Client: The target is a lipoyl-binding domain-containing protein from Bacillota.

Target sequence: MAKYEVNMPKFGATMEDGEIVEWYKNVGDPVKKGDKLCSIMTEKLTNDLEAMHDGTLTEISTQVGEKANCGDIIGYIED

Starting antibody Fv: VH: QVQLKQSDAELVKPGASVKISCKASGYTFTSYAIHWVKQKPEQGLDWIGYINPESGSTKYNEKFKDKVTLTADKSSSTASMHLNSLTSEDSAVYFCKRTSNYFHYWGQGTTLTVSS VL: DILMTQSHKFMSTSVGDRVSITCKASQDIKSYLAWYQQKPGRSPKVLIYSASNRATGVPDRFTGSGSGTDFTLTISNVQSEDLTDYFCQQSNSLPFTFGVGTKLELK

Backbone model:
């Protein structure tokens, strides 16, 4: 019954934004804490974002090929 | 290879209920949602809803929330759609599907005919 | 609900032609649009995802374009096997919604 934001992470001190390279999960999919949600490309590196909560990925707000600023909501997990 | 095998066509009377099943194979059933879609001739497709097969959590198109109940059975890797209080408007082909970014897997469809 | 409109229910063409099928969303869906092909008695097959990306195994004569509210599927050098139904679908928000389809027929 909780709704958790999935936020664009800040992988390094100089990171301002990231681009979604791939979503490994889609709307409706089960998610467990530690599961890889998506691959994010920054100026310096590409790294995976891991889920911080168990539940269902109920929304993707930033799709593959789009950018988001650090801290922006890129999706939601509900339990 | 991923497969979604749906139950056979149904011919039912108005007012009855029916269950349409979707058996998954070739992947971990509890790792991906099962979505359901209704297709009527000349009217195109309607998204019905999804089920998270790990938790049983569902989301429904408001249009179908009083008509449809989605369930999933982990032990048989089978998702099911229950339709109640059938009318001629429920006659359609129903599909289950599993979607990832690059892969769209559809069941073969189940034809439901509601006839007096 | 986001209404997806395909203005032509039927379109006539000849083998070898170029044809464009249109889809309009009732509100901004960015690029969250897919195109499907469906042959009679078969389930839909994705051709294009994210408005312009060709799905694996789809011939390069199929091209998707557009963003926002106006989208186009273009089929160059139409083949006889292309004479079937085409639907658009938005995935910007729930409920996911589909166009009613365009049937491509032999002229």
């Amino acid at each position: 019954m909780a709704k958790y934001e999935v936020n664009m992470p800040k992988f390094g001190a100089t990171m301002e934004d990231g681009e979604i390279v791939e979503w490994y999960k889609n709307v409706g999919d089960p998610v467990k804490k530690g599961d890889k949600l998506c691959s994010i490309m920054t100026e310096k590196l590409t790294n995976d974002l891991e889920a911080m909560h168990d539940g269902t990925l109920t929304e993707i707000s930033t799709q593959v090929g789009e950018k988001a600023n650090c801290g922006d909501i890129i999706g939601y997990i509900e339990d | 290879q991923v497969q979604l095998k749906q139950s056979d066509a149904e011919l039912v009377k108005p007012g009855a209920s029916v269950k349409i099943s979707c058996k998954a194979s070739g992947y971990t059933f509890t790792s991906y949602a099962i979505h359901w879609v209704k297709q009527k001739p000349e009217q195109g497709l309607d998204w019905i809803g999804y089920i998270n097969p790990e938790s049983g959590s569902t989301k429904y198109n408001e249009k179908f929330k009083d008509k449809v109940t989605l369930t999933a059975d982990k032990s048989s890797s089978t998702a099911s759609m229950h339709l109640n209080s059938l009318t001629s408007e429920d006659s359609a082909v129903y599909f289950c599907k599993r979607t990832s970014n690059y892969f769209h897997y559809w069941g073969q469809g189940t034809t439901l005919t509601v006839s007096s | 609900d986001i209404l997806m409109t395909q203005s032509h229910k039927f379109m006539s063409t000849s083998v070898g032609d170029r044809v464009s099928i249109t889809c309009k969303a009732s509100q901004d869906i960015k690029s969250y649009l897919a195109w499907y092909q469906q042959k009679p008695g078969r389930s839909p097959k994705v051709l294009i995802y994210s408005a312009s990306n060709r799905a694996t195994g789809v011939p390069d004569r199929f091209t998707g374009s557009g963003s926002g509210t106006d989208f186009t599927l273009t089929i160059s050098n139409v083949q006889s096997e292309d004479l079937t139904d085409y639907f658009c679908q938005q995935s910007n928000s729930l409920p996911f919604t589909f166009g009613v389809g365009t049937k491509l027929e032999l002229k």

Consultant: All structures and binding effects here are computed predictions, not measurements.

Client: Take each chain as numbered sequentially, with H: for heavy, L: for light and no prefix for the target. Do H:tyrosine 50 to lysine, H:serine 57 to methionine and H:asparagine 101 to aspartate strengthen predicted binding over the parent, our best design so far?

Consultant: No, it weakens greatly. In the parent, H:Tyr50 in CDR-H2 rests on Val27, Gly28 and Thr56, H:Ser57 grazes Thr56, and H:Asn101 in CDR-H3 hydrogen-bonds to the Trp23 backbone. The new charges may suit these sites poorly, but the mutant has no reliable pose to inspect.

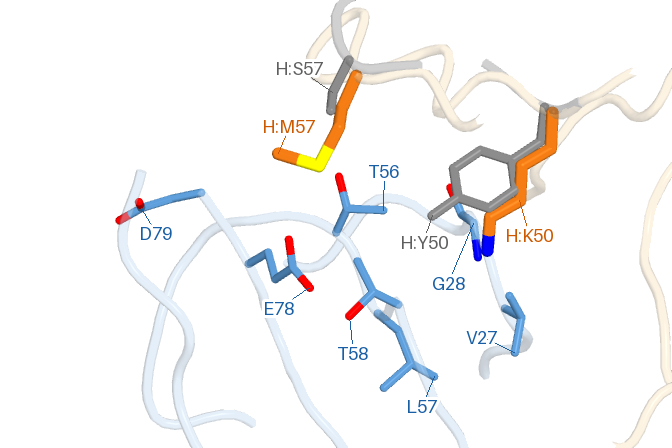
H:Tyr50 to lysine and H:Ser57 to methionine, overlaid on the parent's pose near Val27, Gly28 and Thr56, with old side chains gray, new ones orange and the target blue. These views use one predicted model apiece and draw its polar contacts as dashes; the text follows the consensus of the predictions, so the two can differ.

Client: Weaker or stronger: the mutant with H:serine 31 to aspartate and L:serine 31 to lysine?

Consultant: Neither, by prediction. H:31 in CDR-H1 bonds to Lys25 through its backbone, which aspartate can do equally well. L:31 in CDR-L1 makes no lasting contact either way.

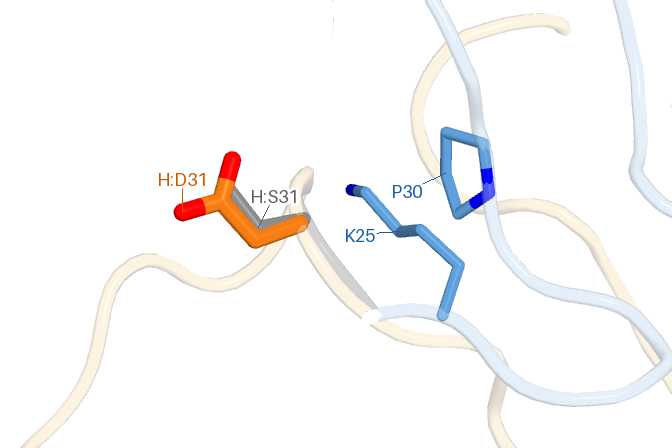
H:Ser31 to aspartate, beside Lys25 and Pro30.

Client: What would you anticipate from H:lysine 59 to threonine with H:asparagine 101 to arginine?

Consultant: A decline in predicted binding. H:59 loses a faint touch on Glu78, and H:Arg101 trades the Trp23 bond for packing against Glu22 and Val64. H:Tyr50 also leaves Val27 and L:Tyr32 loses its bond to Glu66, so the long arginine may be displacing the antibody.

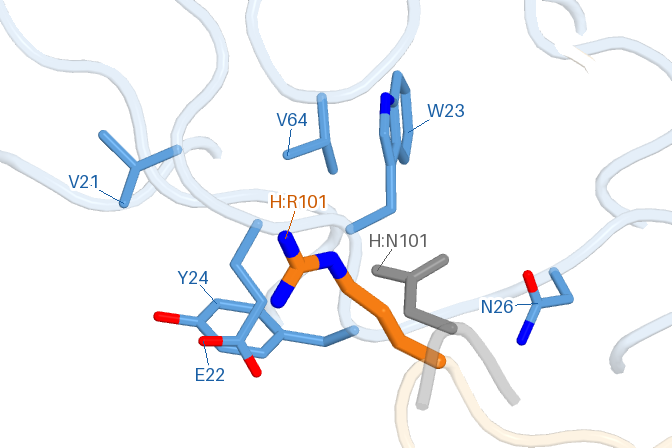
H:Asn101 to arginine, near Glu22, Trp23 and Val64.

Client: Do H:tyrosine 32 to phenylalanine and H:glutamate 54 to arginine damage the interface?

Consultant: Yes, predicted binding suffers. H:32 stays peripheral, while H:Arg54 keeps the packing on Pro30, lies against Lys32 and bonds to the Val31 backbone. Placing a positive charge beside Lys32 may outweigh that gain.

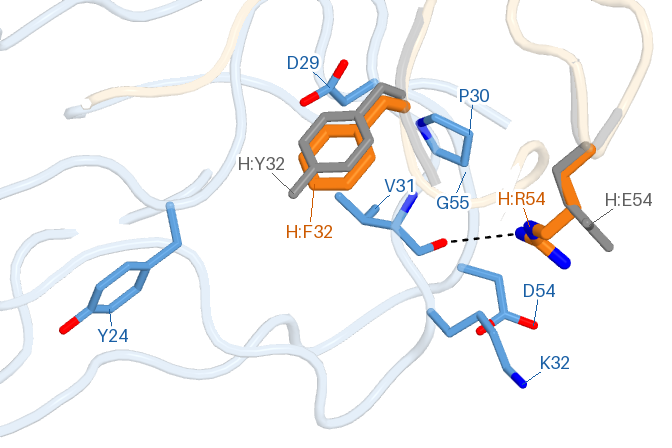
H:Glu54 to arginine and H:Tyr32 to phenylalanine, around Pro30, Val31 and Lys32.

Client: Is the mutant with H:glutamate 54 to aspartate, H:threonine 99 to phenylalanine and L:tyrosine 32 to phenylalanine an upgrade or a downgrade?

Consultant: A predicted upgrade, and it becomes the parent. H:Asp54 stays on Pro30 and adds a salt bridge to Lys32. H:Phe99 packs against Asn26, which threonine only brushed. L:Phe32 gives up tyrosine's hydrogen bonds to Gln63 and Glu66 but lies along Ile60, Ser61, Thr62 and Gln63. Meanwhile L:Ser31 gains bonds to Glu66 and H:Tyr32 settles on Asp29. Any of the substitutions could contribute.

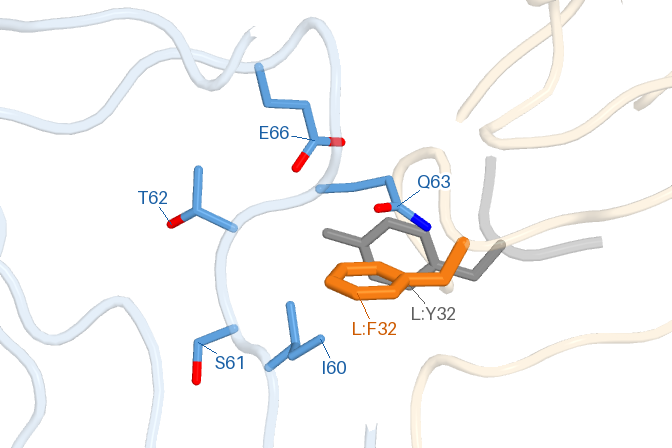
L:Tyr32 to phenylalanine, beside Ile60 through Gln63 and Glu66.

Client: Do H:alanine 33 to glycine and L:phenylalanine 32 to tyrosine bring stronger binding?

Consultant: No, predicted binding weakens. H:Gly33 keeps the backbone bond to Asp29 but lacks the methyl that sat on Gly28. L:Tyr32 packs only against Gln63, and L:Ser31 loses Glu66. Both chains seem to fit less snugly.

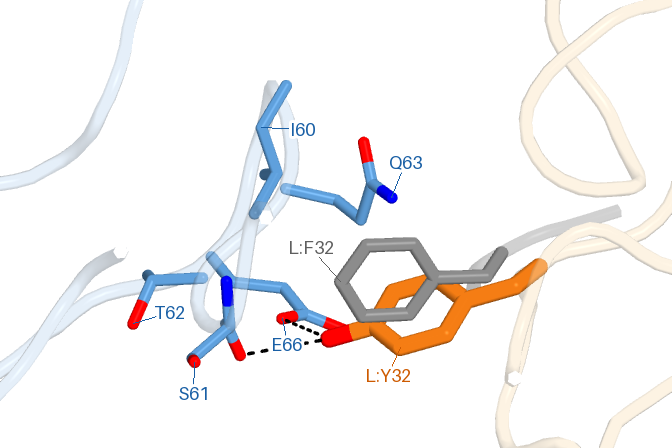
L:Phe32 to tyrosine, beside Ile60 through Gln63.

Client: Weaker or stronger with H:asparagine 52 to leucine and H:phenylalanine 99 to proline?

Consultant: Far weaker in the prediction, with no dependable pose. Leucine cannot make H:Asn52's hydrogen bond to Thr56, and proline removes the ring on Asn26 while constraining the CDR-H3 backbone. Either could be responsible.

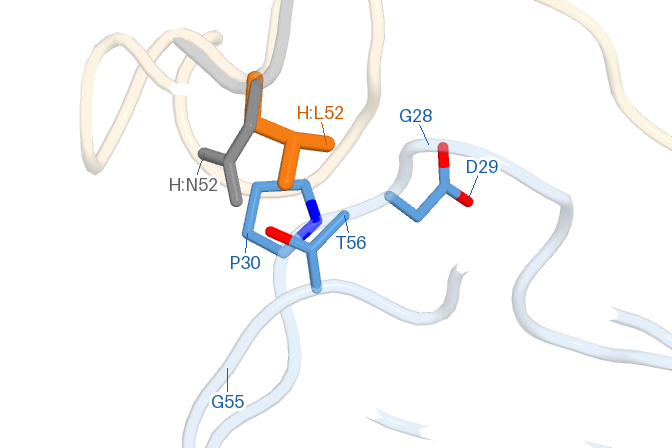
H:Asn52 to leucine, overlaid on the parent's pose near Pro30 and Thr56.

Client: What would you expect from H:serine 31 to lysine, H:tyrosine 32 to arginine and L:phenylalanine 32 to glycine?

Consultant: Essentially no change in predicted binding, so the parent stays. H:Lys31 loses the Lys25 bond, L:Gly32 gives up the ring's packing, and L:Ser50 leaves Gln63. However, H:Arg32 bonds to the Tyr24 backbone and forms a salt bridge with Asp29, despite the like charge of Lys25 nearby, and H:Lys59 pairs with Glu78. Gains and losses may cancel.

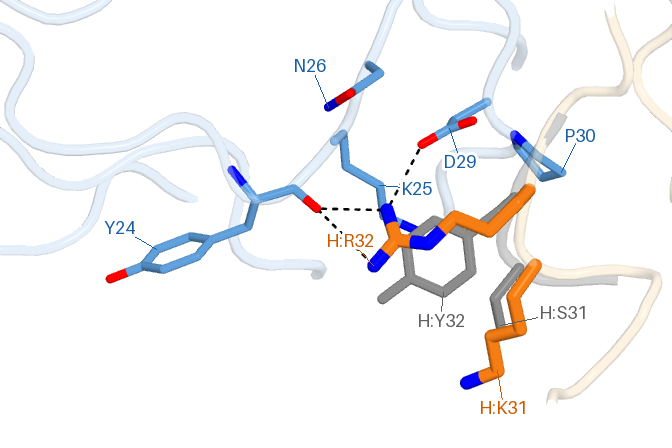
H:Tyr32 to arginine and H:Ser31 to lysine, near Tyr24, Lys25 and Asp29.

Client: Can you tell me whether H:alanine 33 to glycine, H:aspartate 54 to glutamate and L:phenylalanine 32 to tyrosine harm the interface?

Consultant: Yes, binding is expected to suffer. The Gly28 packing goes, and the longer H:Glu54 misses the Lys32 salt bridge. L:Tyr32 bonds to the backbones of Ile60 and Gln63 but leaves Ser61 and Thr62. CDR-H3 also loses its bonds to Trp23 and Glu22, and L:Ser31 its backbone bond to Glu66, suggesting a wider shift.

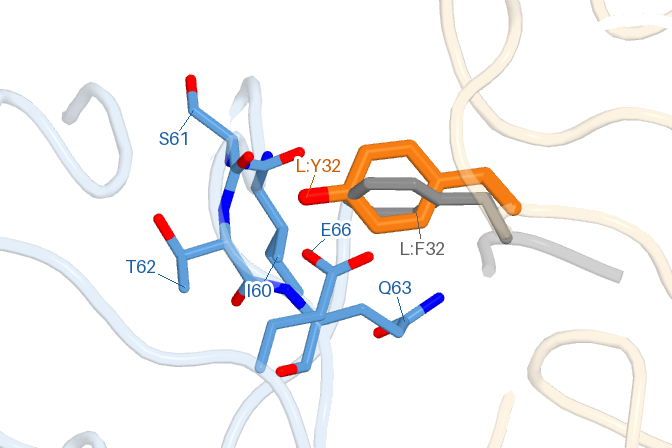
L:Phe32 to tyrosine, with Ile60, Ser61, Thr62 and Gln63.

Client: Upgrade or downgrade: H:asparagine 52 to arginine with H:proline 53 to serine?

Consultant: A large predicted downgrade, without a trustworthy pose. Both parent residues rest on Pro30, and H:Asn52 also bonds to Thr56. Arginine may be too long here, and serine may loosen the CDR-H2 turn.

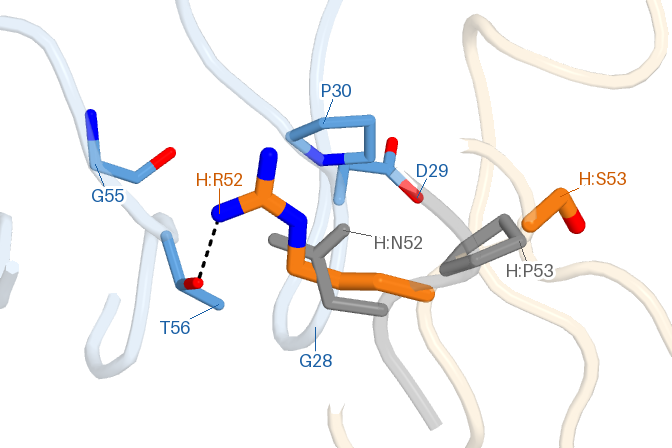
H:Asn52 to arginine and H:Pro53 to serine, near Pro30 and Thr56.

Client: Do H:tyrosine 50 to arginine, H:asparagine 101 to glutamine and L:serine 50 to asparagine improve binding?

Consultant: No, predicted binding falls sharply and the pose is uncertain. The substitutions remove the ring covering Val27 and Gly28, lengthen the partner of Trp23, and enlarge the CDR-L2 residue against Gln63 and Val64. This again pairs a charged H:50 with an altered H:101, so their effects cannot be separated.

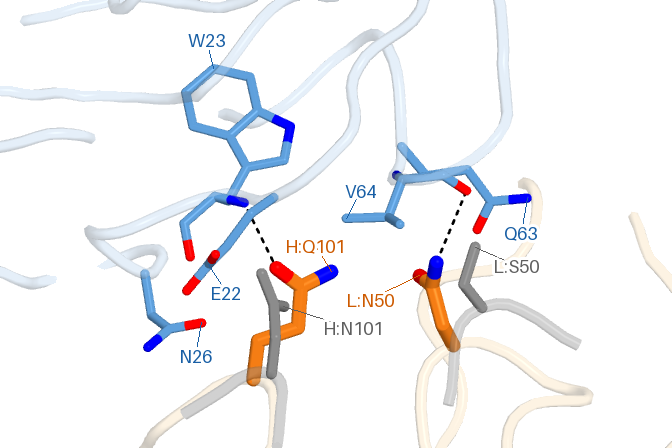
H:Asn101 to glutamine and L:Ser50 to asparagine, near Trp23, Gln63 and Val64.

Client: Weaker or stronger with L:serine 31 to lysine and L:phenylalanine 32 to tyrosine?

Consultant: Weaker, as modelled. L:Ser31 held Gln63 and Glu66, whereas L:Lys31 finds no stable partner. L:Tyr32 bonds to Glu66 and the Gln63 backbone but abandons Ile60 through Thr62. L:Lys30 loses its Ser61 backbone bond and L:Ser50 leaves Gln63. The hydroxyl may favor an arrangement that holds neighboring residues off the target.

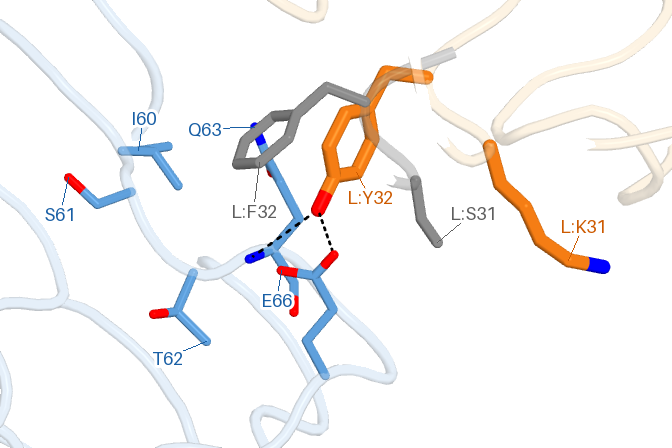
L:Phe32 to tyrosine and L:Ser31 to lysine, near Ser61, Gln63 and Glu66.

Client: If you tried H:tyrosine 102 to arginine, what would you anticipate?

Consultant: A predicted improvement, making this the parent. H:Tyr102 packed against Glu22 and hydrogen-bonded to it. Arginine keeps the packing and forms a salt bridge. With nothing else changed, the gain belongs to this substitution, probably through charge complementarity.

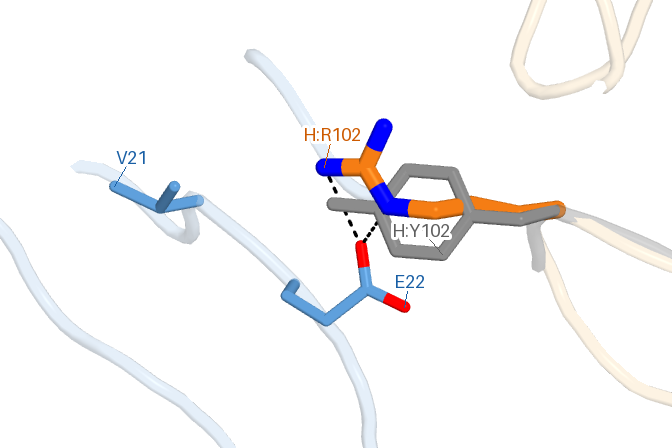
H:Tyr102 to arginine, beside Val21 and Glu22.

Client: Do H:serine 31 to methionine and H:asparagine 101 to histidine damage the interface?

Consultant: Yes, modelled binding suffers. H:Met31 preserves the backbone bond to Lys25. H:His101 presses against Trp23 and Val64 but loses the hydrogen bond, making it the likelier cause.

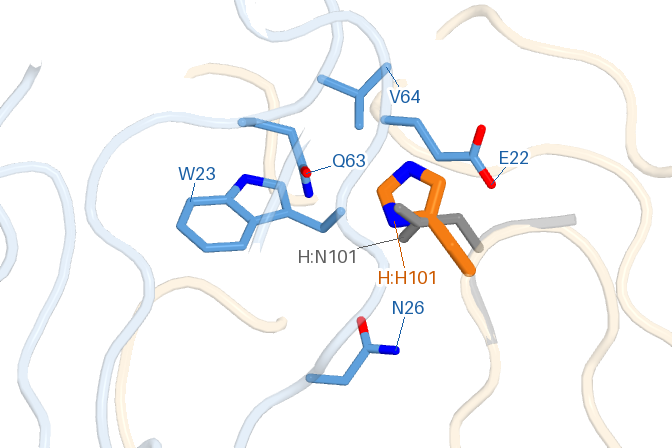
H:Asn101 to histidine, near Trp23 and Val64.

Client: Is H:asparagine 101 to serine with L:serine 31 to lysine an upgrade or a downgrade?

Consultant: An upgrade in the predictions, and both carry forward. H:Ser101 keeps the Trp23 bond with less bulk. L:Lys31 loses serine's side-chain bond to Glu66 but keeps the backbone one and packs against Gln63 and Glu66, while L:Lys30 also reaches Glu66. Lysine made no steady contact beside L:Tyr32, so its fit may depend on L:Phe32. The credit cannot be divided between the substitutions.

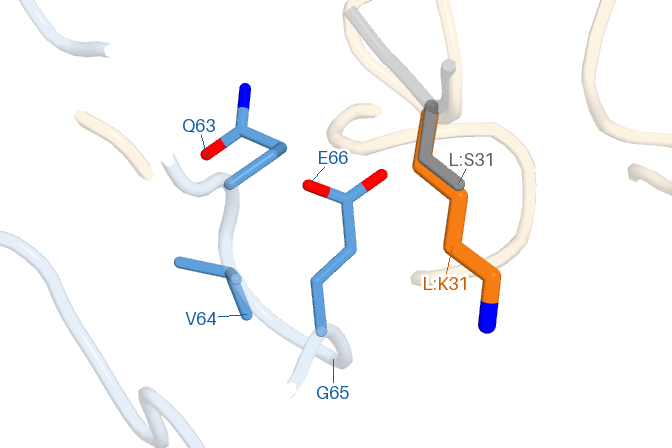
L:Ser31 to lysine, beside Gln63 and Glu66.

Client: Do H:threonine 30 to glutamate, H:serine 101 to leucine and L:lysine 30 to methionine give stronger binding?

Consultant: No, predicted binding weakens. H:30 only skims Pro30 either way. H:Leu101 cannot bond to Trp23 and gains little packing. L:Met30 stays on Glu66 but loses the Ser61 bond, and L:Lys31 leaves Gln63. The missing hydrogen bonds are a plausible cause.

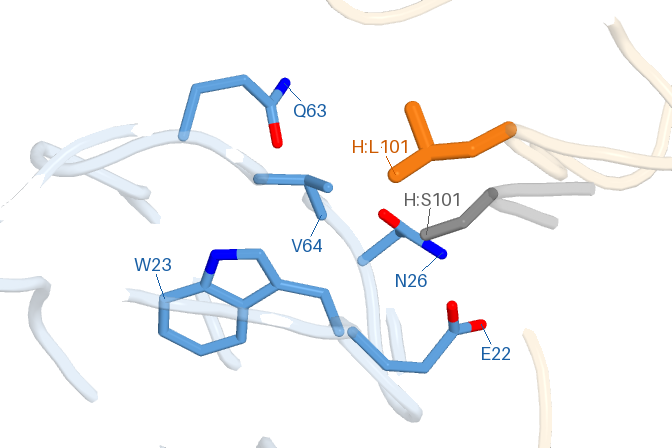
H:Ser101 to leucine, near Trp23, Asn26 and Val64.

Client: Weaker or stronger with L:phenylalanine 32 to methionine?

Consultant: Weaker, by prediction. Methionine retains Ile60, Ser61 and Gln63 but misses Thr62, while L:Lys30 slips off Glu66 and L:Lys31 off Gln63. A flat, rigid ring seems to support this loop better than a flexible chain.

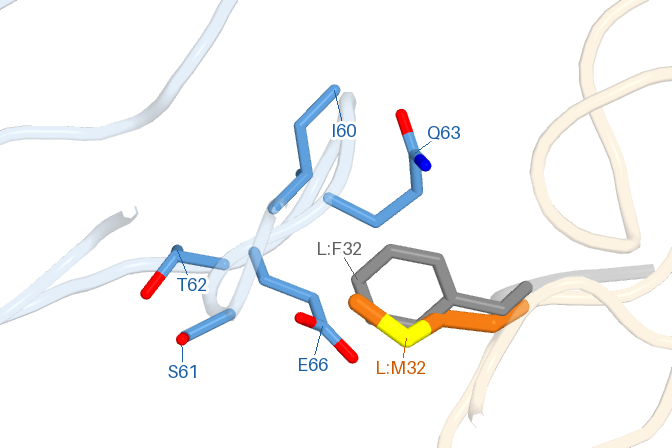
L:Phe32 to methionine, beside Ile60 through Gln63.

Client: Which design is best overall?

Consultant: The one carrying H:Asp54, H:Phe99, H:Ser101, H:Arg102, L:Lys31 and L:Phe32. It is predicted to bind far better than the start, with a confidently modelled interface.

Its sequence: VH: QVQLKQSDAELVKPGASVKISCKASGYTFTSYAIHWVKQKPEQGLDWIGYINPDSGSTKYNEKFKDKVTLTADKSSSTASMHLNSLTSEDSAVYFCKRFSSRFHYWGQGTTLTVSS VL: DILMTQSHKFMSTSVGDRVSITCKASQDIKKFLAWYQQKPGRSPKVLIYSASNRATGVPDRFTGSGSGTDFTLTISNVQSEDLTDYFCQQSNSLPFTFGVGTKLELK

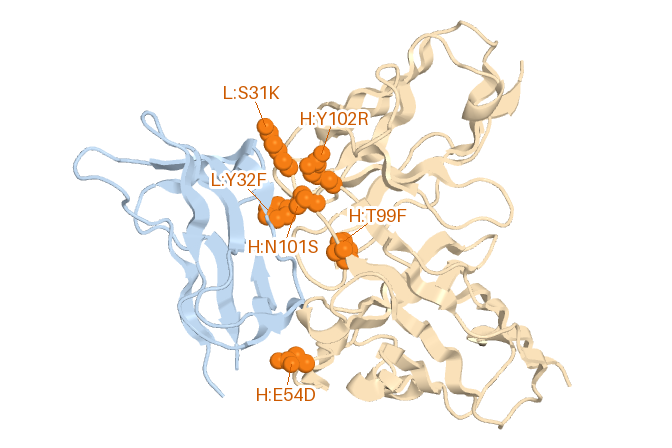
The whole final complex, with the target pale blue, the binder pale orange and side chains that differ from the start as orange spheres.

Client: What does this target want from a binder?

Consultant: The predictions favor keeping the heavy chain's fit along Lys25 through Pro30: the H:31 backbone on Lys25, small H:Ala33 on Gly28 and Asp29, H:His35 bonding to the Val27 backbone, aromatic H:Tyr50 and L:Phe96 on Val27, and H:Asn52 and H:Pro53 on Pro30.

Around that core, they favor a short acid at H:54 for Lys32, a ring at H:99 against Asn26, and a small hydrogen-bonding residue at H:101 for Trp23. Arginine suits H:102 beside Glu22, though the final model shows packing there without the salt bridge. On the light chain, they favor phenylalanine at L:32 along Ile60 through Gln63, with lysines at L:30 and L:31 near Glu66.

They disfavor methionine at L:32. With less certainty, since these came in combinations, they also disfavor tyrosine there, glycine at H:33, positive charges at H:50 or H:54, replacing H:Asn52, and bulky side chains at H:101.